Side-chain changes in an antibody Fv against a Rieske domain

The site on this Rieske domain-containing protein from Pseudomonadota poses a mixed chemical problem. Histidine-rich loops lie among hydrophobic side chains and charges of both signs, so a binder has to cover greasy surface without stranding polar groups away from water. Every structure and binding effect here was computed from a model of the interface, and none was measured.

Target sequence: MTWKPIARVADVPSGTVKACRIENIPVALYNLDREFFATHDICTHAHACLSDGYLEDGKIECPLHQGLFDVRTGKALSGPVDVDLQTFAVRIEGDEVLVNVE

Starting Fv: VH: QVQLQQSGPRLVRPSQTLSLTCAISGDSITSPFDAWSWIRQSPSRGLEWLGRTDYVFIWIDDYAVSVKSRITVNPDTSRNQFTLQLNSVTPEDTALYYCARTSVDESEPRGAFDYWGQGTLVTVSS VL: QSALTQPASVSGSPGQSITISCTGTSSDGVDIDYVSWYQQHPDKAPKVLLYEATKRPSGVSSRFSGSKSGNTASLTISGLQAEDQADYHCSSILDGVYTVFGGGTKLTVL

Modelled complex:
Amino acid sequence: MTWKPIARVADVPSGTVKACRIENIPVALYNLDREFFATHDICTHAHACLSDGYLEDGKIECPLHQGLFDVRTGKALSGPVDVDLQTFAVRIEGDEVLVNVE
Amino acid sequence: QVQLQQSGPRLVRPSQTLSLTCAISGDSITSPFDAWSWIRQSPSRGLEWLGRTDYVFIWIDDYAVSVKSRITVNPDTSRNQFTLQLNSVTPEDTALYYCARTSVDESEPRGAFDYWGQGTLVTVSS
Amino acid sequence: QSALTQPASVSGSPGQSITISCTGTSSDGVDIDYVSWYQQHPDKAPKVLLYEATKRPSGVSSRFSGSKSGNTASLTISGLQAEDQADYHCSSILDGVYTVFGGGTKLTVL
Repeated sequence: MTWKPIARVADVPSGTVKACRIENIPVALYNLDREFFATHDICTHAHACLSDGYLEDGKIECPLHQGLFDVRTGKALSGPVDVDLQTFAVRIEGDEVLVNVE
Repeated sequence: QVQLQQSGPRLVRPSQTLSLTCAISGDSITSPFDAWSWIRQSPSRGLEWLGRTDYVFIWIDDYAVSVKSRITVNPDTSRNQFTLQLNSVTPEDTALYYCARTSVDESEPRGAFDYWGQGTLVTVSS
Repeated sequence: QSALTQPASVSGSPGQSITISCTGTSSDGVDIDYVSWYQQHPDKAPKVLLYEATKRPSGVSSRFSGSKSGNTASLTISGLQAEDQADYHCSSILDGVYTVFGGGTKLTVL
């Protein structure tokens, strides 16, 4: 298992989402009240970044078609989306956010 | 440098299938940041987007409503290329066909078609 | 009818500024924030000038600028030059998924 740093804790305020990259993988990193979660950043329905969308109540809304995903599980919650997001395990070490890409 | 090279026949008979190929160099068809489209241009309709395929962690396709019943865009990862298949063509499908790329990478002109093939004029006529 | 409306033609003299509009005909489906602009010379593929309504790619002259207001995105070309004579296209996203193009604008440099 390979853990890679993707952001500093201070760069992702609570209640926000940040576009990150691990190698050539676009990753959305979410801070939900000091708990961090990560999903693939590209919406499974439209060619759009979820990190440009709206985060509320543990759900991310795609900016182009307003489909909702659960950020903790990646689960597609409402149409038009019906394919779950890939998720990544997250760990905090000091002031760094680490993601497992395996 | 990304380059898109098109190939395929220039004359297709009505009711037949139009097939075009776009070969990619300088980029991967499986790049998770990039999507691959077919666009056509005619004097009467201007530029018209037909469809897109992209690889995120699965293949995702979207097609224009006007052609959705007749179109398929197929990736070929082994050859780093993608094809257009447009079935049951009529003379109204006569156009200059382009393949083109979009990217969501922040270092690129996000959402714009930043690389285009050379274009293939396809005539549908008996 | 196209979801994006452009004027069919516009003209200007060298050194002047001109503006080309791109107006959504249905505000329910078109997102003006994602408008891109393209220049197309005869027998050439389109070339991107602007993206996300106002952003300019590296290598594109600062004479090209974009703006948006309401349902309209605009391309302004300042210091008009003979080589600016071309067709200009706008595009955006319809219903969050589909790409749509405007009808195109022929710019004549007098």

H: and L: mark the binder's heavy and light chains, numbered sequentially along each, and unprefixed residues are the target's. Each mutant was built on the running best, initially the starting Fv.

H:Asp54Phe replaced a CDR-H2 aspartate that hydrogen-bonded to His47. Compared with the start, it was predicted to enhance affinity greatly, and it was kept. The ring lay against Ile42, Ala46 and His47, while the H:Pro32 backbone gained a hydrogen bond to His47. This patch probably suited an aromatic ring better than a carboxylate, which is costly to bury.

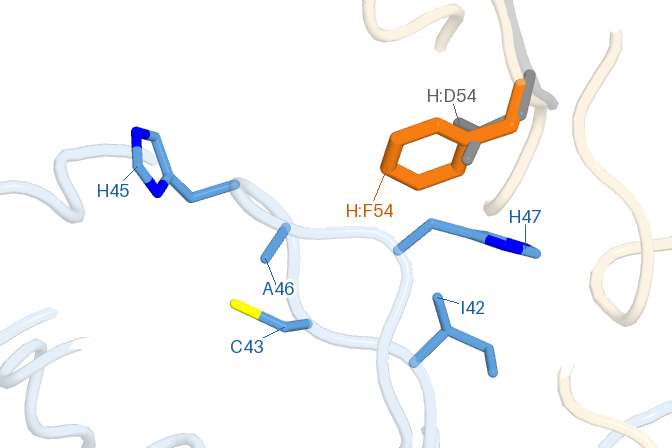
H:Asp54Phe beside Ile42, Ala46 and His47, with the old side chain gray, the new one orange and target residues blue. The close-ups each come from a single predicted structure, whose polar contacts are dashed; the text follows the consensus of the predictions, so the two can differ.

H:Arg110His and L:Gly96Leu changed a CDR-H3 arginine salt-bridged to Asp52 and a CDR-L3 glycine that grazed Ala46 and Leu64. The pair was expected to weaken binding sharply. The leucine reached Leu64 and His65, but the histidine found no steady partner. Losing the salt bridge, crowding the light-chain loop, or both could have been responsible.

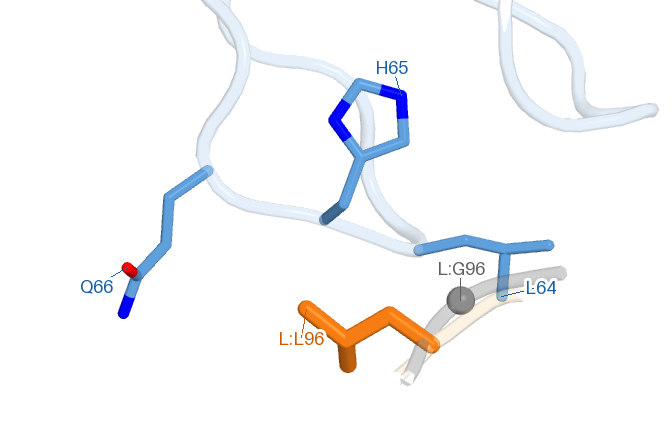
L:Gly96Leu with Leu64, His65 and Gln66.

H:Ser31Asn altered a CDR-H1 serine with no lasting target contact. The predicted consequence for complex formation was essentially nil, so serine stayed. The asparagine hydrogen-bonded to Asn24, perhaps only repaying the bonds it gave up with water.

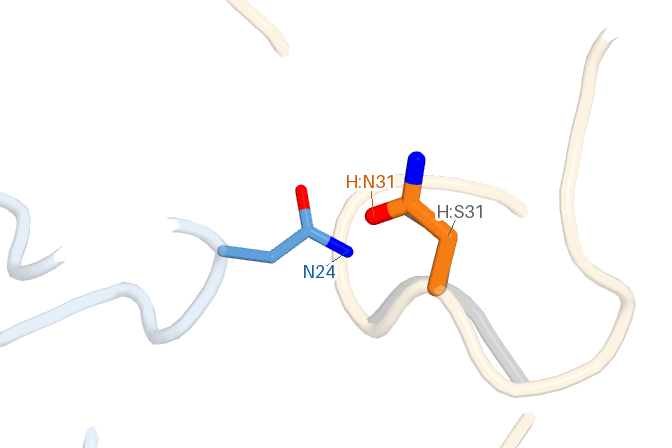
H:Ser31Asn next to Asn24.

H:Phe57Asp and L:Val97Thr replaced a CDR-H2 ring resting on Thr44 and Gln86 and a CDR-L3 valine touching His45 and Ala46. Adding them made modelled binding weaker. The aspartate only brushed Gln86, and the threonine held His45 but lost Ala46. Both changes gave up nonpolar packing, the likely cost.

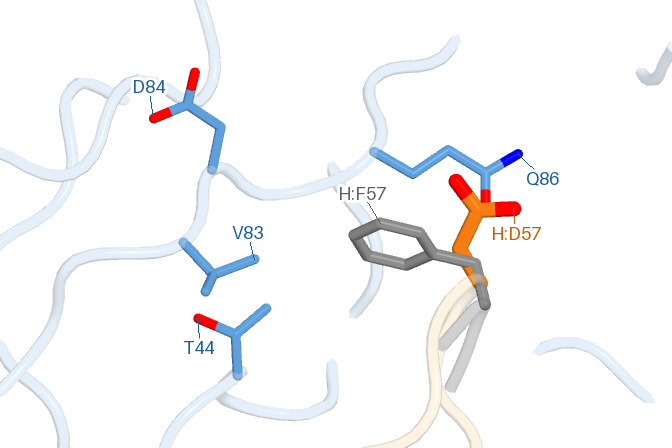
H:Phe57Asp near Thr44, Val83, Asp84 and Gln86.

H:Ala35Trp and L:Tyr34Leu changed a CDR-H1 alanine on His47 and a CDR-L1 tyrosine on Leu64. Engineered into the running best, they loosened predicted binding considerably. The leucine retained Leu64 and the tryptophan spread across His45, Ala46 and His47, but H:Pro32 lost His40 and His47, and H:Phe54 lost Ile42. The bulky indole may have displaced its neighbors, though removing the tyrosine could also have mattered.

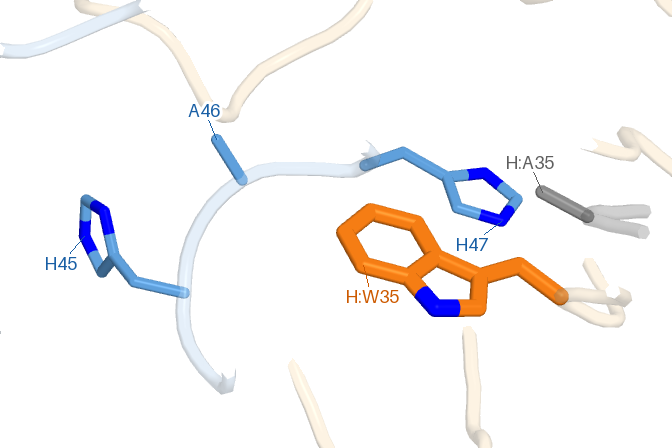
H:Ala35Trp with His45, Ala46 and His47.

In CDR-H2, H:Arg52His and H:Ile58Leu replaced an arginine skimming His45 and His47 and an isoleucine against Val83. Compared with the running best, this mutant was predicted to preserve affinity, and it was not adopted. The histidine remained marginal and the leucine still met Val83, suggesting that little of importance had moved.

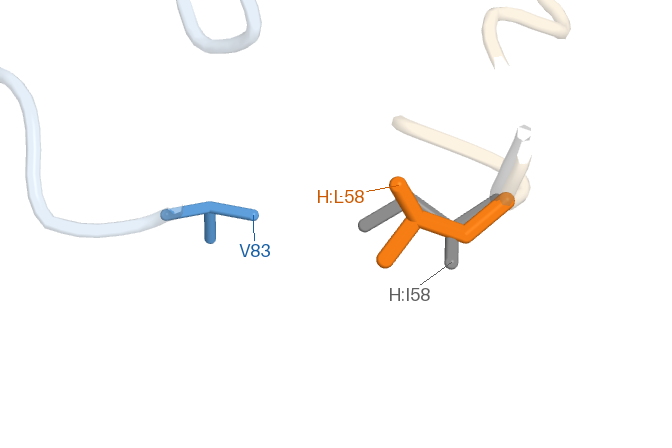
H:Ile58Leu beside Val83.

H:Pro32Met and H:Arg110Lys changed the CDR-H1 proline contacting Pro26, His40 and His47 and the arginine paired with Asp52. They were expected to weaken binding. Lysine kept the salt bridge and methionine added Ile25, but the backbone bond to His47 disappeared and H:Phe54 lost Ile42 and Ala46. A poorer overall fit was plausible, with neither change tested alone.

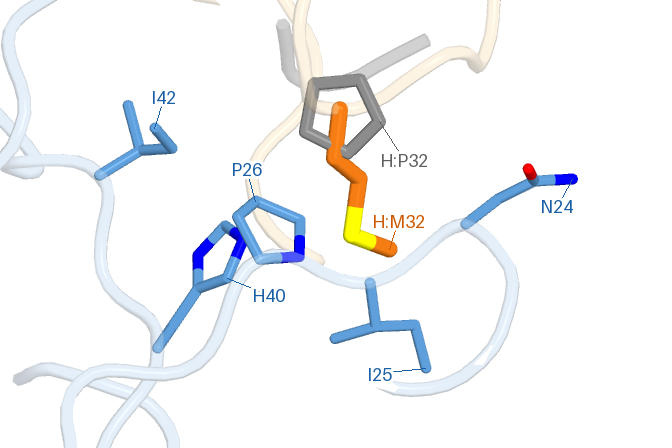
H:Pro32Met among Ile25, Pro26 and His40.

H:Ala35Gln and L:Gly96Met enlarged the alanine on His47 and the glycine at the edge of Ala46 and Leu64. The computed consequence for complex formation was a large loss. Glutamine hydrogen-bonded to His47 and methionine met His65, yet H:Pro32 and H:Phe54 shed the same contacts as in the H:Trp35 mutant. At least one of these positions probably lacked room.

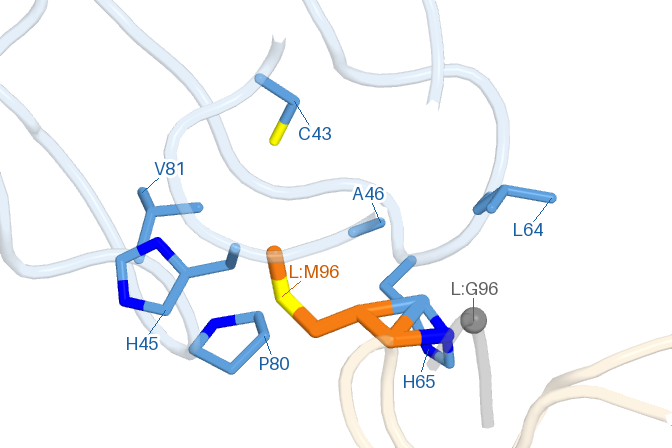
L:Gly96Met near Ala46, Leu64 and His65.

H:Pro32Gly and H:Glu106Arg replaced the proline on Pro26, His40 and His47 and a CDR-H3 glutamate without a stable target partner. Adding them made predicted binding tighter, and both were carried forward. The arginine hydrogen-bonded to Ser51 and formed a salt bridge with Asp52. Glycine made no steady contact, but neighboring H:Phe33 picked up Ile25 and His40 while leaving Arg21. Reversing the charge near Asp52 was an appealing explanation, though a freer CDR-H1 could have contributed.

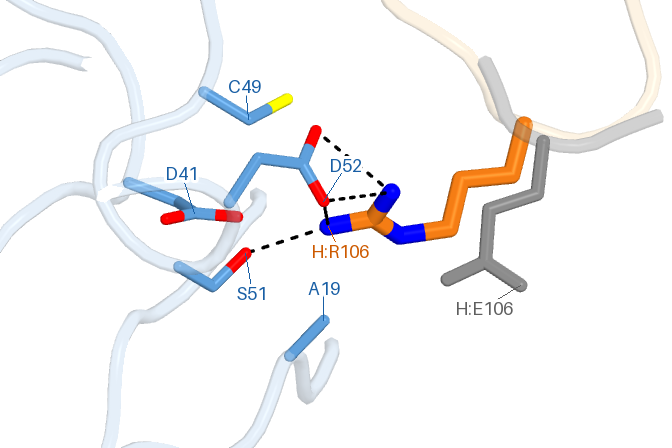
H:Glu106Arg with Cys49, Ser51 and Asp52.

H:Ser31Asn and H:Phe54Tyr changed a serine whose backbone now bonded to Asn24 and a ring now resting only on His47. Engineered into the running best, they tightened modelled binding, and both were kept. The tyrosine touched Ile42 and His47 and hydrogen-bonded to the backbone of Cys43 and Ala46. Asn24 bonded to both the new asparagine and the H:Gly32 backbone. These bonds probably anchored both loops while preserving the aromatic packing.

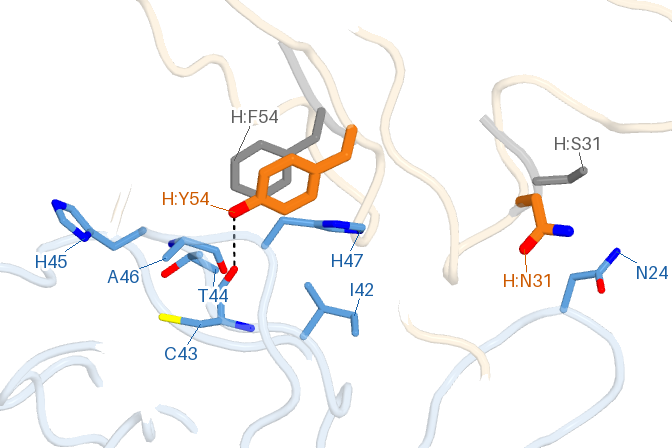
H:Phe54Tyr and H:Ser31Asn with Asn24, Ile42, Cys43, Ala46 and His47.

H:Thr102Leu and L:Ile93Trp replaced a CDR-H3 threonine just reaching His47 and a CDR-L3 isoleucine on Leu64. Compared with the running best, they were predicted to preserve affinity and were set aside. The leucine stayed peripheral, while the tryptophan covered both His47 and Leu64. The contacts did not explain why that extra coverage brought nothing.

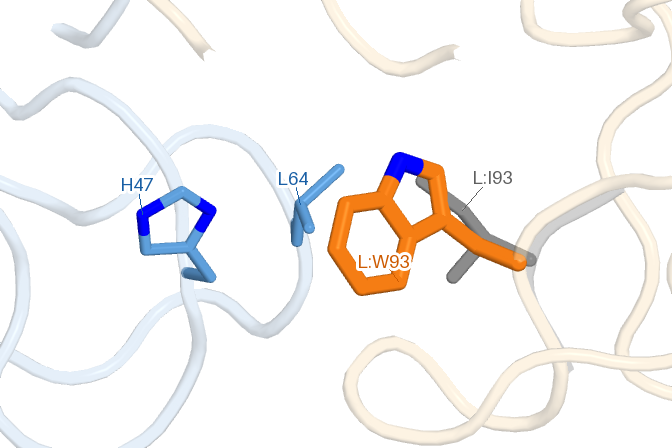
L:Ile93Trp beside His47 and Leu64.

H:Arg52His and L:Gly96Asp altered two glancing contacts, the arginine's with Ala46 and His47 and the glycine's with Ala46, Leu64 and His65. They were expected to leave binding as it was, and neither was retained. Both new residues hardly met the target, so the aspartate could presumably stay hydrated.

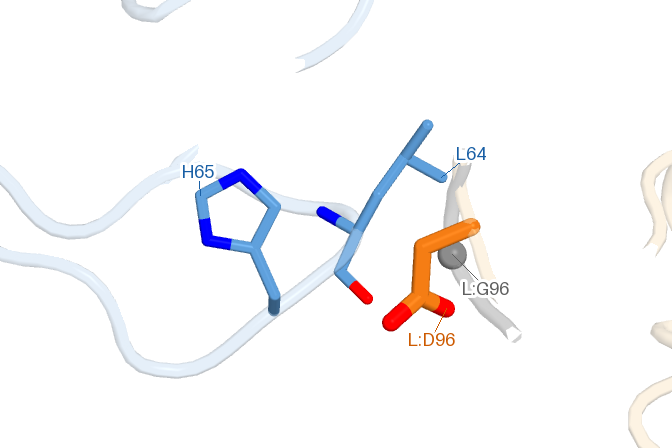
L:Gly96Asp near Leu64 and His65.

H:Asp105Gln neutralized the CDR-H3 aspartate salt-bridged to Arg21. The predicted consequence for complex formation was no real difference, and aspartate stayed. Glutamine hydrogen-bonded to Arg21, suggesting that a neutral polar partner was enough there.

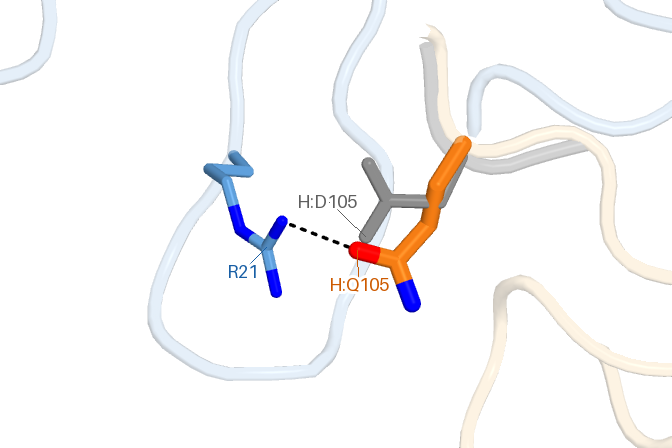
H:Asp105Gln next to Arg21.

H:Asn31Ser restored serine where asparagine had both touched and hydrogen-bonded to Asn24. Adding this change made computed binding weaker. Serine kept the packing but lost the bond, which probably accounted for the drop. Since asparagine had made no difference earlier, its value apparently depended on the surroundings, perhaps the loop shape allowed by H:Gly32.

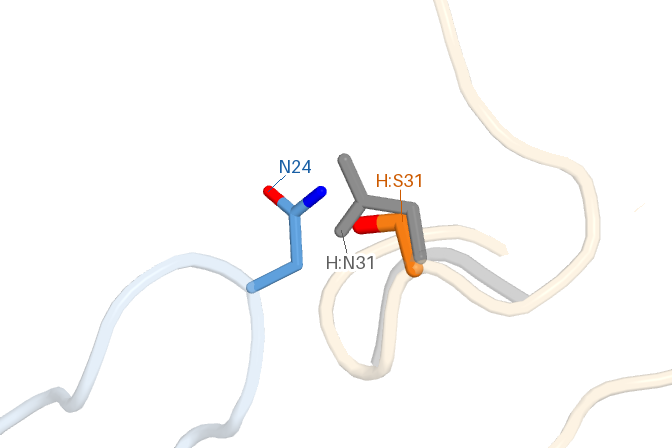
H:Asn31Ser beside Asn24.

H:Tyr54Gln and H:Val56Ser replaced the tyrosine contacting Ile42, Cys43, Ala46 and His47 and a CDR-H2 valine on His40 and Ile42. Engineered into the running best, they loosened predicted binding severely. Glutamine hydrogen-bonded to His47 and serine to His40, but the tyrosine's bonds to the target backbone vanished, H:Val104 left Cys49, and H:Asp105 lost Arg21 and approached the like-charged Asp41. Smaller polar groups seemingly could not hold the interface in register.

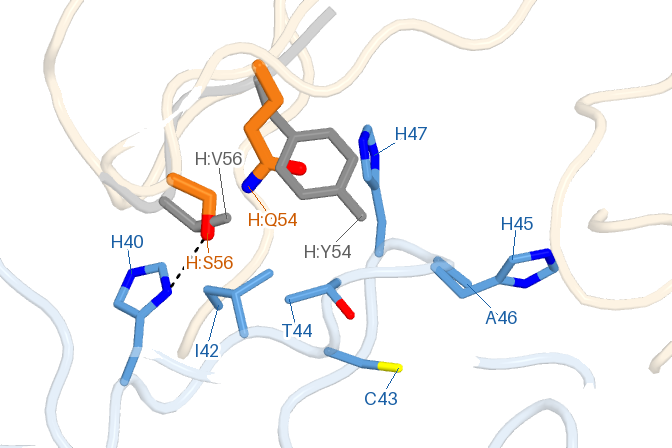
H:Tyr54Gln and H:Val56Ser with His40, Ile42, Cys43, Ala46 and His47.

H:Asn31Gln and H:Ile58Leu changed the asparagine bonded to Asn24 and an isoleucine now scarcely reaching Val83. Compared with the running best, they were predicted to reduce affinity greatly. Leucine settled against Val83, but glutamine bonded to Asn24 only through its own backbone. H:Gly32 lost its bond, and H:Phe33 shifted off Arg21 and Asn24. The longer amide was the likelier cause, since H:Leu58 had been tolerated in an earlier pair.

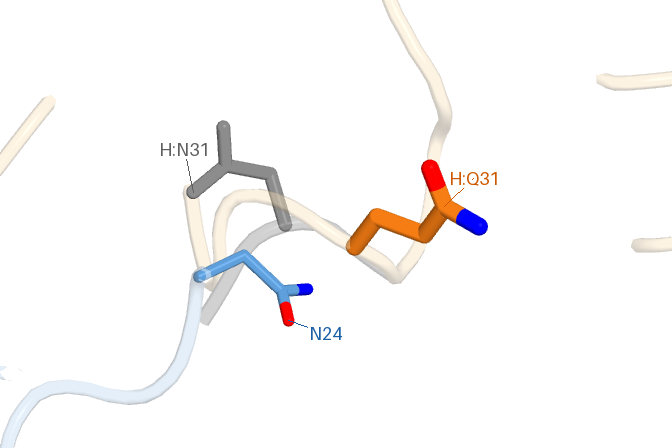
H:Asn31Gln next to Asn24.

H:Val56Met and H:Phe57Leu replaced the valine on His40 and Ile42 and a ring now touching Ile25, His40, Gln86 and Phe88. They were expected to weaken binding. Methionine extended to Cys43 and Thr44, but leucine missed Ile25, H:Ile60 lost Thr44, and hydrogen bonds from H:Asn31 and H:Phe33 disappeared. Redistributing bulk in CDR-H2 may have unsettled CDR-H1.

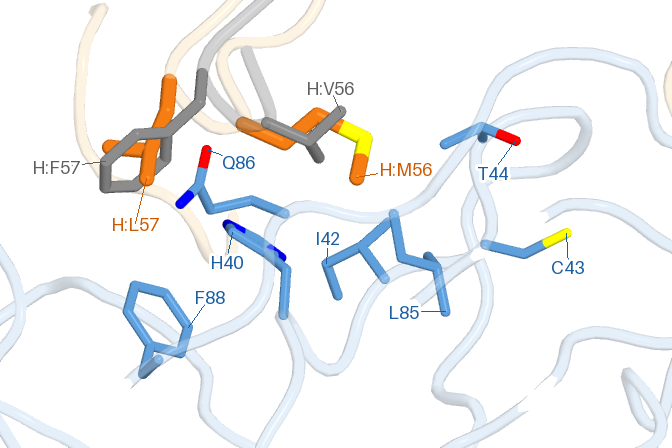
H:Phe57Leu and H:Val56Met among His40, Ile42, Thr44, Gln86 and Phe88.

The best design overall carried H:Ser31Asn, H:Pro32Gly, H:Asp54Tyr and H:Glu106Arg. It was predicted to bind far better than the start, with a confidently modelled interface.

Final Fv: VH: QVQLQQSGPRLVRPSQTLSLTCAISGDSITNGFDAWSWIRQSPSRGLEWLGRTYYVFIWIDDYAVSVKSRITVNPDTSRNQFTLQLNSVTPEDTALYYCARTSVDRSEPRGAFDYWGQGTLVTVSS VL: QSALTQPASVSGSPGQSITISCTGTSSDGVDIDYVSWYQQHPDKAPKVLLYEATKRPSGVSSRFSGSKSGNTASLTISGLQAEDQADYHCSSILDGVYTVFGGGTKLTVL

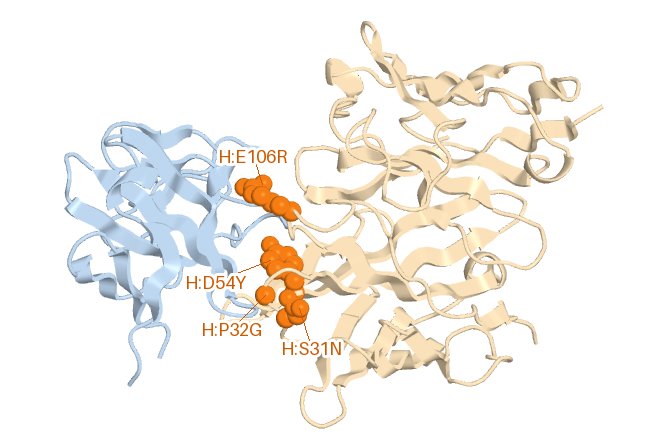
The final complex, with the target pale blue, the binder pale orange and side chains that differ from the start as orange spheres.

For this target, the predictions favored an aromatic ring at H:54 against Ile42 and His47, with tyrosine also able to bond to the loop backbone. Around it they favored hydrophobic cover from H:Phe33, H:Val56, H:Phe57 and H:Val104, with L:Tyr34 and L:Ile93 on Leu64 and L:Val97 on His45. The preferred polar arrangement put asparagine at H:31 and glycine at H:32 against Asn24, and arginines at H:106 and H:110 against Asp52. Arg21 accepted either aspartate or glutamine at H:105.

The predictions argued against shortening H:Asn31 to serine. On the less certain evidence of paired changes, they also disfavored lengthening it, replacing the hydrophobic residues at H:56 and H:57 with small polar ones, enlarging H:Ala35, putting large hydrophobic groups at L:96, and removing the charge at H:110. Extra contacts alone were a poor guide, since several came at the expense of those made by neighboring residues.